Interviewer: What is the target, and where does the antibody sit?

Designer: It is ferredoxin from Pyrococcus furiosus, a small electron carrier. The site spans loops and short stretches of helix and strand, mixing hydrophobic side chains with aspartates.

Interviewer: The target sequence is: AWKVSVDQDTCIGDAICASLCPDVFEMNDEGKAQPKVEVIEDEELYNCAKEAMEACPVSAITIEEA

The starting antibody Fv, numbered sequentially along each chain, is: VH: QVQLQQSGPRLVRPSQTLSLTCAISGDSISNIFSHWSWIRQSPSRGLEWLGRTFYNSKWFNDYAVSVKSRITVNPDTSRNQFTLQLNSVTPEDTALYYCARVNILLRRHAFDYWGQGTLVTVSS VL: QSALTQPASVSGSPGQSITISCTGTSSDVRYMNIVSWYQQHPDKAPKVLLYDATKRPSGVSSRFSGSKSGNTASLTISGLQAEDQADYHCSSYDSSKKRVFGGGTKLTVL

Here is the predicted structure of the unmutated complex.
Amino acid sequence: AWKVSVDQDTCIGDAICASLCPDVFEMNDEGKAQPKVEVIEDEELYNCAKEAMEACPVSAITIEEA
Amino acid sequence: QVQLQQSGPRLVRPSQTLSLTCAISGDSISNIFSHWSWIRQSPSRGLEWLGRTFYNSKWFNDYAVSVKSRITVNPDTSRNQFTLQLNSVTPEDTALYYCARVNILLRRHAFDYWGQGTLVTVSS
Amino acid sequence: QSALTQPASVSGSPGQSITISCTGTSSDVRYMNIVSWYQQHPDKAPKVLLYDATKRPSGVSSRFSGSKSGNTASLTISGLQAEDQADYHCSSYDSSKKRVFGGGTKLTVL
């Protein structure tokens, strides 16, 4: 299982992760990305979230094994 | 093949609202990878980003601090265009106005297509 | 004041290389990873030259290259040609996470 977080102070609001991986990420009312769920158990969702993390231009996304 | 075509009045009186339109062809305004911005240019301030609109499950707006109290950027999905409204203008708002696109997948965070520019003069 | 500082002007002779700097005031140097550069000829809209600090879109000459170090991104133009005479702009984000442009650099080809 994996925990996903987005640093709200670092996020520039470009929405790349919500566009690439909408099952895991959404845009909040402040225009910043946030996870829909705190823990991922599905490997396909993990791969999607990892792709979004690597696309983040300011490294705002963290994925940790839980 | 993306083209941005601007329109709107070139002369606006002080205290009135500046309104410009940017029509899009070759892309959809609701494309989840595209962000739509207004940028202006003057000799004294150079290029100045004003704000953007983009769609991700709903419409989001993001505005420069210097104009936040006076600006609105609105999408129009039926006409595939977006508008700039800048209220309470002064002569300092005289500038060459551009619309521009960022595609967050392709040339991320770069404005890859620009409108032709509209010189707007604010003068009594 | 702009969060990105560029020299107001630079000049060079045909065939030389020149470098234009773009220096941020933010302590977060990650914004230098997403600097974009634009060329603007008189009476024309800007045209993207580089994105992500160093990458060229297709159709942009390999004479244009980018680099970054610390809080400074740089555009280098090698083999300078007369048509390179233009204004050059850098762009990134400021500490409030808002888009910003540098003040611009006028390049004169002597």

How is a change judged?

Designer: All structures and binding outcomes here are computed predictions, not measurements. Each step is compared with the parent, the best design so far.

Interviewer: The first step pairs heavy-chain p.Ile104Met with light-chain p.Tyr93Phe. What happens?

Designer: Ile104 rests against target Asp14 and Ile16, and Tyr93 against target Ile12. Predicted binding is about the same, so the parent stays. Both replacements keep those contacts, suggesting that the tyrosine hydroxyl is dispensable.

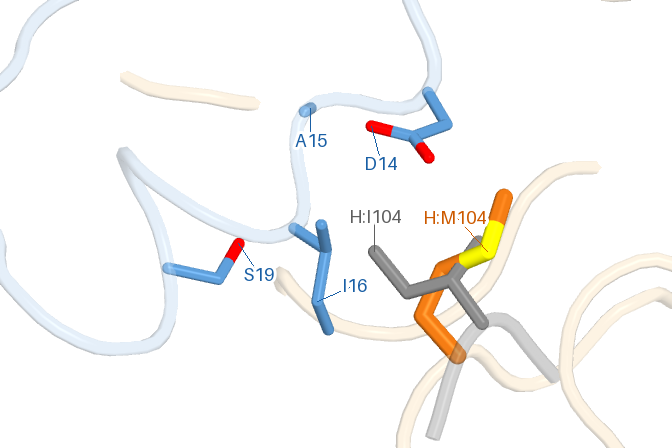
Heavy-chain p.Ile104Met near target Asp14 and Ile16, with the old side chain gray, the new one orange and target residues blue. Only one of the repeated predictions is pictured each time, with dashes for its possible hydrogen bonds; the text follows the consensus of the predictions, so the two can differ.

Interviewer: What about heavy-chain p.His109Arg?

Designer: His109 touches target Ile12, Asp14 and Pro57, and hydrogen-bonds to that aspartate. The modelled interface holds level, and the change is dropped. Arginine forms a salt bridge with Asp14 and keeps Pro57 but loses Ile12, perhaps an even trade.

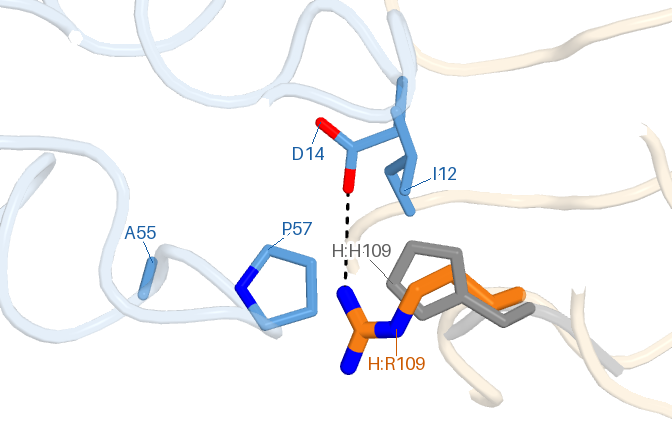
Heavy-chain p.His109Arg with target Ile12, Asp14 and Pro57.

Interviewer: And heavy-chain p.Phe60Ile with light-chain p.Tyr93Met?

Designer: Phe60 lies against target Met27 and Gly31, and Tyr93 against target Ile12. This design is less likely to bind, by the model, and is set aside. It has no reliable placement on the target, so I cannot describe new contacts or say which lost ring matters.

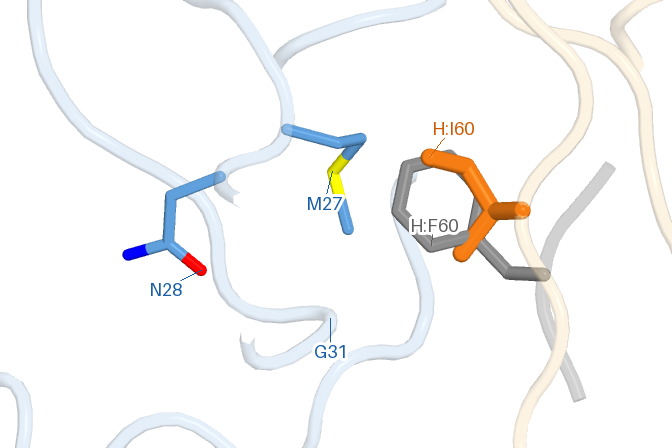
Heavy-chain p.Phe60Ile with target Met27, Asn28 and Gly31.

Interviewer: How does heavy-chain p.Phe60Asn fare alongside light-chain p.Ile34Val?

Designer: Phe60 covers target Met27 and Gly31, while Ile34 meets target Pro57. The pair is predicted to bind more weakly, so the parent stays. Again the model cannot settle on an arrangement. Both changes remove hydrophobic surface, and either could be responsible.

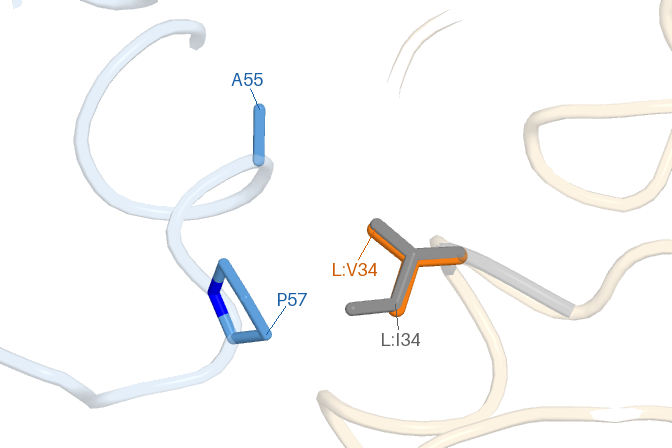
Light-chain p.Ile34Val with target Ala55 and Pro57, the old binder superimposed on the new pose.

Interviewer: Next come heavy-chain p.Ile104Glu and p.His109Leu. What do they do?

Designer: Both old residues touch target Asp14, with Ile104 also on Ile16 and His109 on Ile12 and Pro57. The modelled interface improves, and this becomes the parent. Leu109 keeps Ile12 and Pro57, hydrophobic partners that suit it, but gives up the hydrogen bond to Asp14. Glu104 keeps Ile16 while bringing its negative charge near Asp14, normally a cost. Elsewhere, heavy-chain Phe54 gains target Met27 and heavy-chain Arg108 gains Pro57, while light-chain Tyr31 loses target Val58. Better packing may outweigh the repulsion, but neither change can be credited alone.

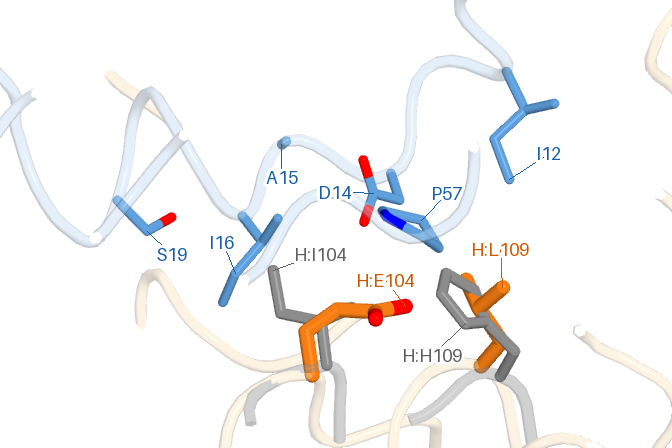
Heavy-chain p.His109Leu and p.Ile104Glu with target Ile12, Asp14, Ile16 and Pro57.

Interviewer: What follows from light-chain p.Ile34Leu?

Designer: Ile34 sits against target Pro57. Predicted binding hardly moves, and isoleucine stays. Leucine reaches the same proline, probably because it matches in size and hydrophobicity. Light-chain Arg30 loses its hydrogen bond to the target without evident cost.

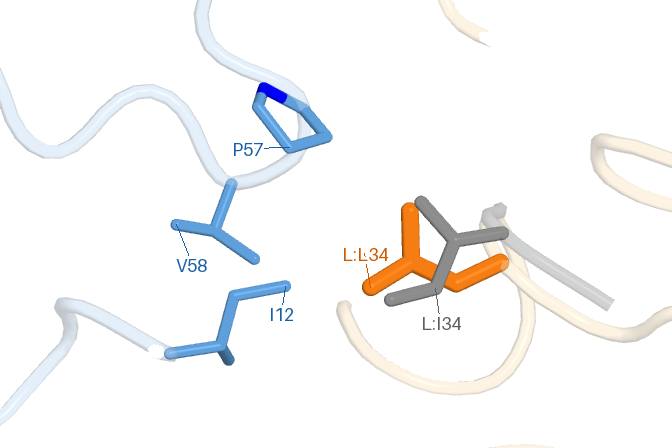
Light-chain p.Ile34Leu with target Ile12, Pro57 and Val58.

Interviewer: And light-chain p.Arg30Met?

Designer: Arg30 hydrogen-bonds to the backbone of target Val58. The design is predicted to bind slightly more tightly and becomes the parent. Methionine exchanges that bond for contact with target Thr10. Packing may be worth a little more here than a polar bond that competes with water.

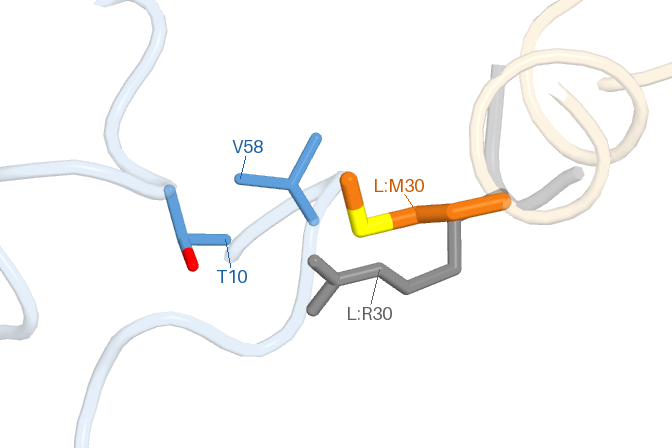
Light-chain p.Arg30Met with target Thr10 and Val58.

Interviewer: What does light-chain p.Tyr93Ile do?

Designer: Tyr93 leans on target Ile12. The complex is predicted to be about as stable, so tyrosine stays. Isoleucine also reaches Ile12, while other contacts come and go. Hydrophobic contact seems sufficient here, with or without a ring.

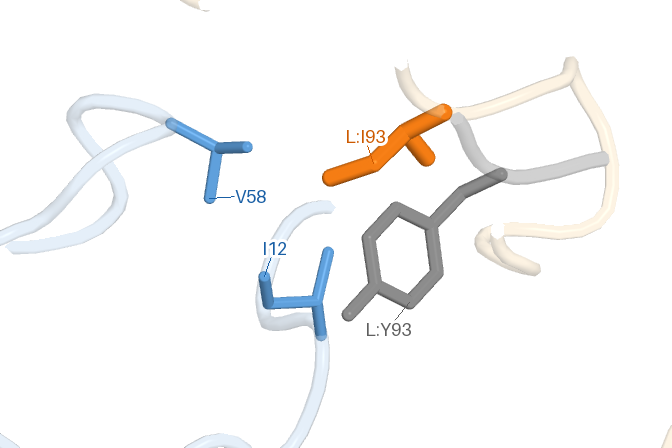
Light-chain p.Tyr93Ile with target Ile12 and Val58.

Interviewer: How about heavy-chain p.Arg108Asn?

Designer: Arg108 hydrogen-bonds to the backbone of target Ala55 and touches Pro57. The change is predicted to destabilize the complex and is dropped. Asparagine makes no lasting contact, probably because it is too short. Heavy-chain Leu109 also loses target Ile12, and light-chain Met30 loses target Thr10.

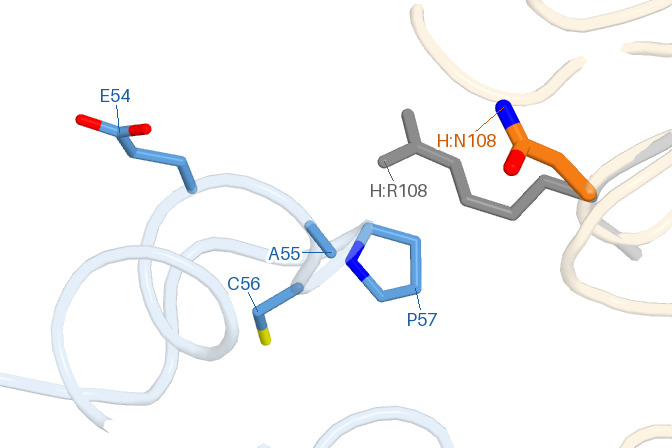
Heavy-chain p.Arg108Asn with target Ala55 and Pro57.

Interviewer: What happens with heavy-chain p.Asn56Phe?

Designer: Asn56 hydrogen-bonds to target Ser19 and rests on Met27. By the model, this design is far less likely to bind, so asparagine stays. No dependable arrangement emerges. Phenylalanine cannot make that side-chain hydrogen bond, and its ring may be too large for the space.

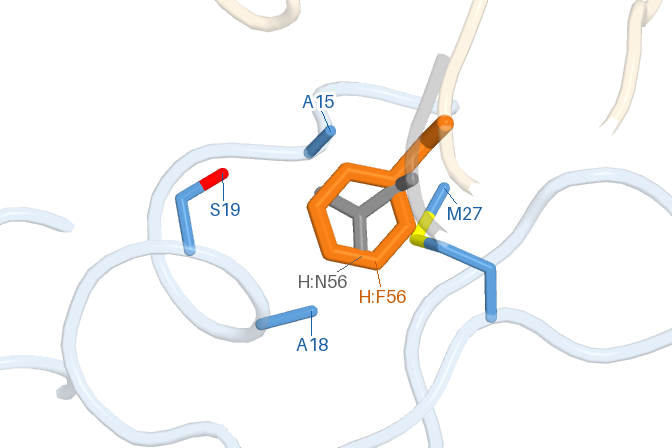
Heavy-chain p.Asn56Phe with target Ala15, Ala18, Ser19 and Met27.

Interviewer: And light-chain p.Tyr31Leu?

Designer: In this parent, Tyr31 only grazes target Ile12. The modelled interface is about as good, and the parent stays. Leucine finds no consistent partner, and light-chain Met30 and Lys97 each lose a contact, suggesting that this part of the interface is forgiving.

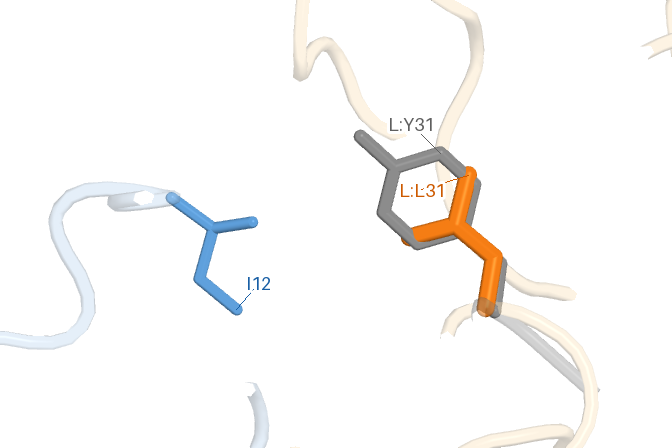
Light-chain p.Tyr31Leu with target Ile12.

Interviewer: What comes of heavy-chain p.Lys58Arg?

Designer: Lys58 forms a salt bridge with target Asp29. The change is predicted to stabilize the complex slightly and is carried forward. Arginine keeps the same bridge, so the contacts alone do not explain the gain. Its broad guanidinium group may fit the carboxylate better.

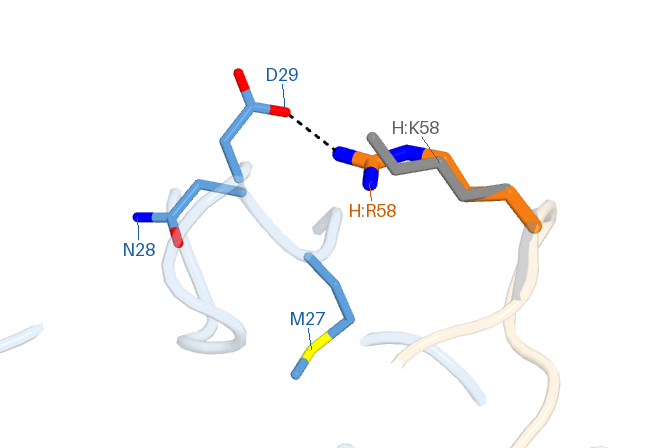
Heavy-chain p.Lys58Arg with target Met27, Asn28 and Asp29.

Interviewer: The next step combines heavy-chain p.Phe60Tyr and p.Glu104Ile. How does it go?

Designer: Phe60 touches target Met27 and Gly31, while Glu104 touches target Ile16 and lies near Asp14. The modelled interface deteriorates, and neither change is kept. Tyrosine preserves the packing and adds hydrogen bonds to the backbone of target Met27 and Asn28. Isoleucine keeps Ile16 and removes the like-charge pairing. However, heavy-chain Phe33 loses target Ile16 and Leu20, and heavy-chain His35 loses its bond to the Asp14 backbone. These losses may outweigh the gains, though this step cannot separate the two changes.

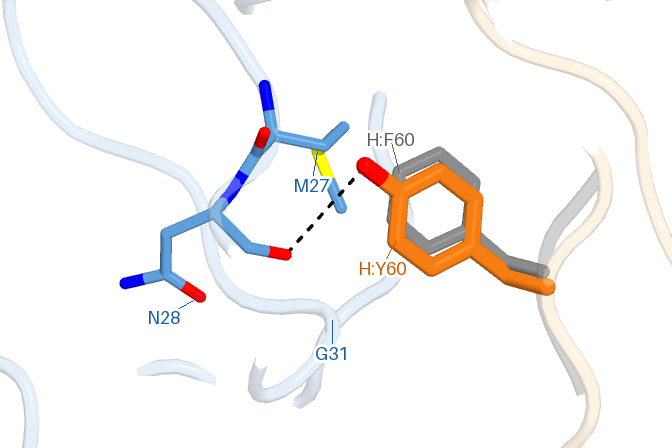
Heavy-chain p.Phe60Tyr with target Met27, Asn28 and Gly31.

Interviewer: And heavy-chain p.Phe60Tyr alone?

Designer: Phe60 again starts on target Met27 and Gly31. The design is predicted to bind more weakly, so phenylalanine stays. Tyrosine adds the same backbone bonds with no contact lost, but perhaps they do not repay stripping water from its hydroxyl. The previous result therefore need not reflect a preference for heavy-chain Glu104.

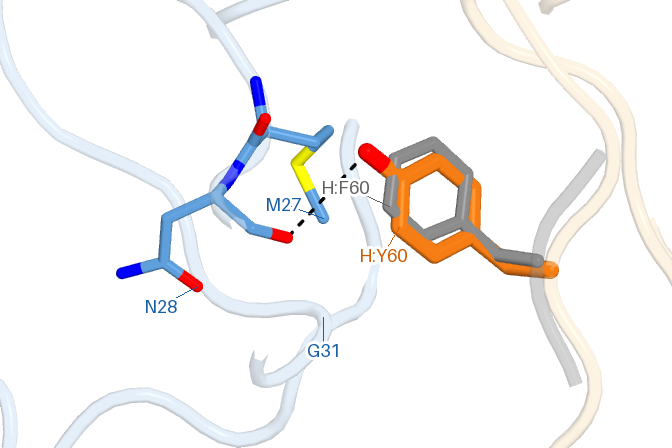
Heavy-chain p.Phe60Tyr beside target Met27, Asn28 and Gly31.

Interviewer: What about heavy-chain p.Arg58Phe?

Designer: Arg58 pairs with target Asp29. Binding becomes less likely, by the model, and the change is dropped. Phenylalanine has no stable contact, and gains elsewhere apparently cannot replace the salt bridge. Together with the lysine result, this suggests a preference for positive charge.

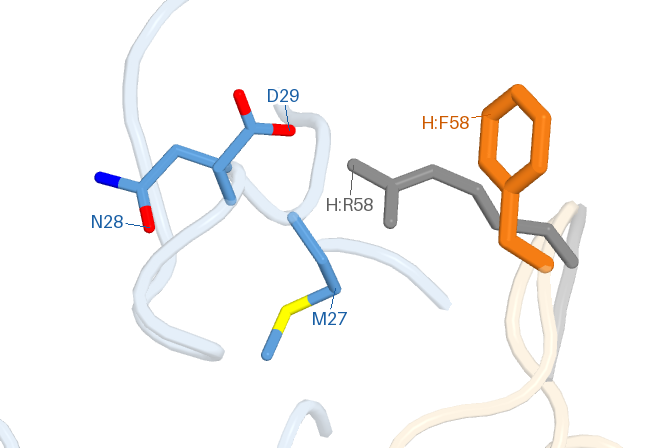
Heavy-chain p.Arg58Phe with target Met27, Asn28 and Asp29.

Interviewer: How does heavy-chain p.Arg107Tyr fare?

Designer: Arg107 has no persistent contact with the target. The design is predicted to bind far more tightly and becomes the parent. Tyrosine has no such contact either. Heavy-chain Glu104 gains packing against target Asp14, light-chain Tyr31 regains target Val58, and heavy-chain Leu109 loses target Ile12. These shifts do not explain so large a gain. Tyrosine might favor a suitable shape of its loop, CDR-H3, but that is conjecture.

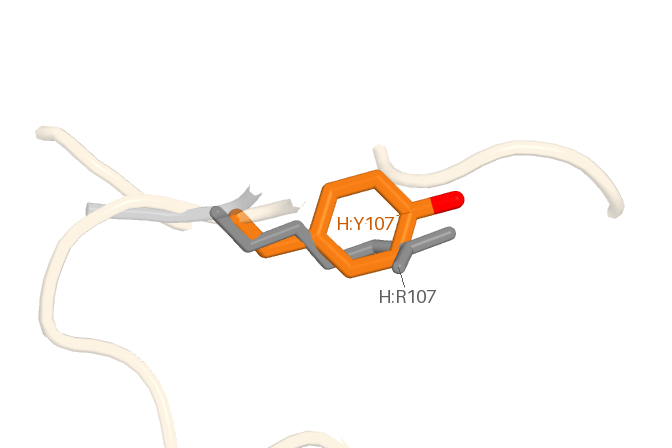
Heavy-chain p.Arg107Tyr, with no target residue close enough to be drawn.

Interviewer: And heavy-chain p.Glu104Pro?

Designer: Glu104 now lies against target Asp14 and Ile16. The modelled interface deteriorates sharply, so glutamate stays. Proline retains only Ile16, and heavy-chain Phe33 loses target Ile16 and Leu20. Since isoleucine, methionine and glutamate are all accommodated, proline's constrained backbone and missing amide hydrogen may distort the loop.

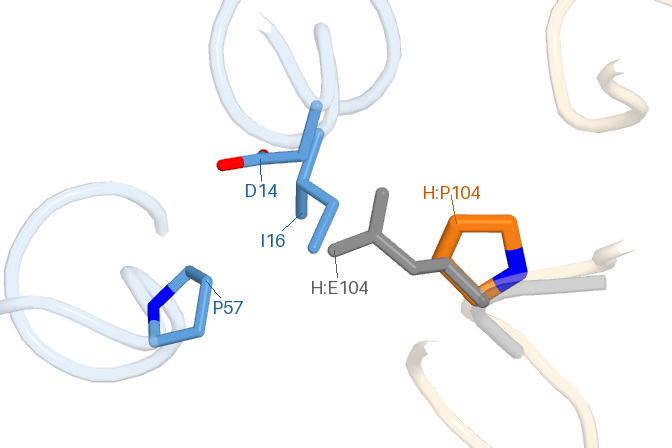
Heavy-chain p.Glu104Pro with target Asp14, Ile16 and Pro57.

Interviewer: What does light-chain p.Ile34Tyr do?

Designer: Ile34 contacts target Pro57. The change is predicted to destabilize the complex greatly and is dropped. The model gives no trustworthy placement. Given that leucine is tolerated, the larger, rigid ring probably crowds the site.

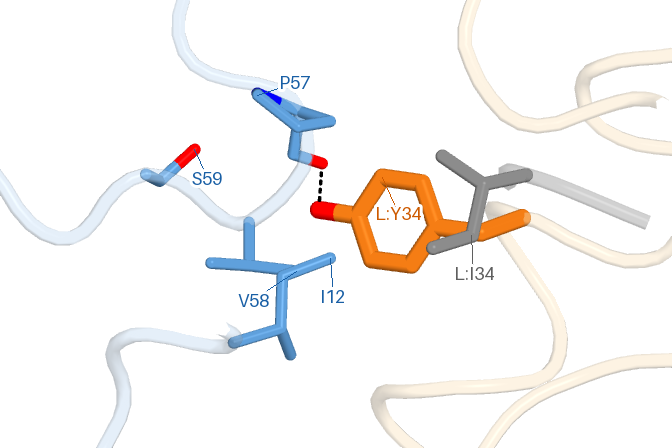
Light-chain p.Ile34Tyr with target Ile12, Pro57 and Val58.

Interviewer: Which design is best overall?

Designer: It carries heavy-chain p.Lys58Arg, p.Ile104Glu, p.Arg107Tyr and p.His109Leu, plus light-chain p.Arg30Met. It is predicted to bind far more tightly than the start, with a confidently modelled interface.

Its sequence is: VH: QVQLQQSGPRLVRPSQTLSLTCAISGDSISNIFSHWSWIRQSPSRGLEWLGRTFYNSRWFNDYAVSVKSRITVNPDTSRNQFTLQLNSVTPEDTALYYCARVNELLYRLAFDYWGQGTLVTVSS VL: QSALTQPASVSGSPGQSITISCTGTSSDVMYMNIVSWYQQHPDKAPKVLLYDATKRPSGVSSRFSGSKSGNTASLTISGLQAEDQADYHCSSYDSSKKRVFGGGTKLTVL

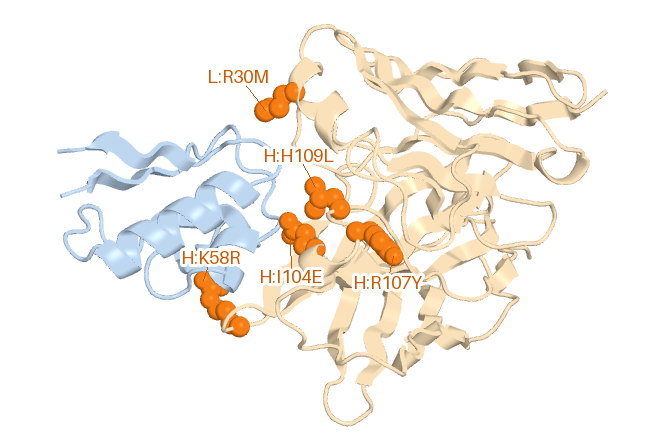
The final complex, with the target pale blue, the binder pale orange and side chains that differ from the start as orange spheres.

Interviewer: So what does this target want from a binder?

Designer: Around target Ser19, Met27 and Asp29, the predictions favor a small polar residue at heavy-chain 56, a positive charge at 58, and phenylalanine at 60. Heavy-chain Ile32, Phe33, His35, Arg52 and Phe54 and light-chain Lys97 also carry the modelled interface, though no step varies them.

Near target Ala55 and Pro57, they favor the reach of heavy-chain Arg108 and a medium aliphatic residue at light-chain 34. Heavy-chain Glu104 and Leu109 are supported only as a pair, while heavy-chain Tyr107 is strongly favored despite lacking steady contact. Light-chain 93 accepts several hydrophobic side chains against target Ile12, and methionine has a slight edge at light-chain 30.

The predictions argue against bulky rings at heavy-chain 56 and light-chain 34, proline at heavy-chain 104, shortening heavy-chain 108, and losing the salt bridge at heavy-chain 58. They also disfavor a hydroxyl on the ring at heavy-chain 60, even though it adds hydrogen bonds.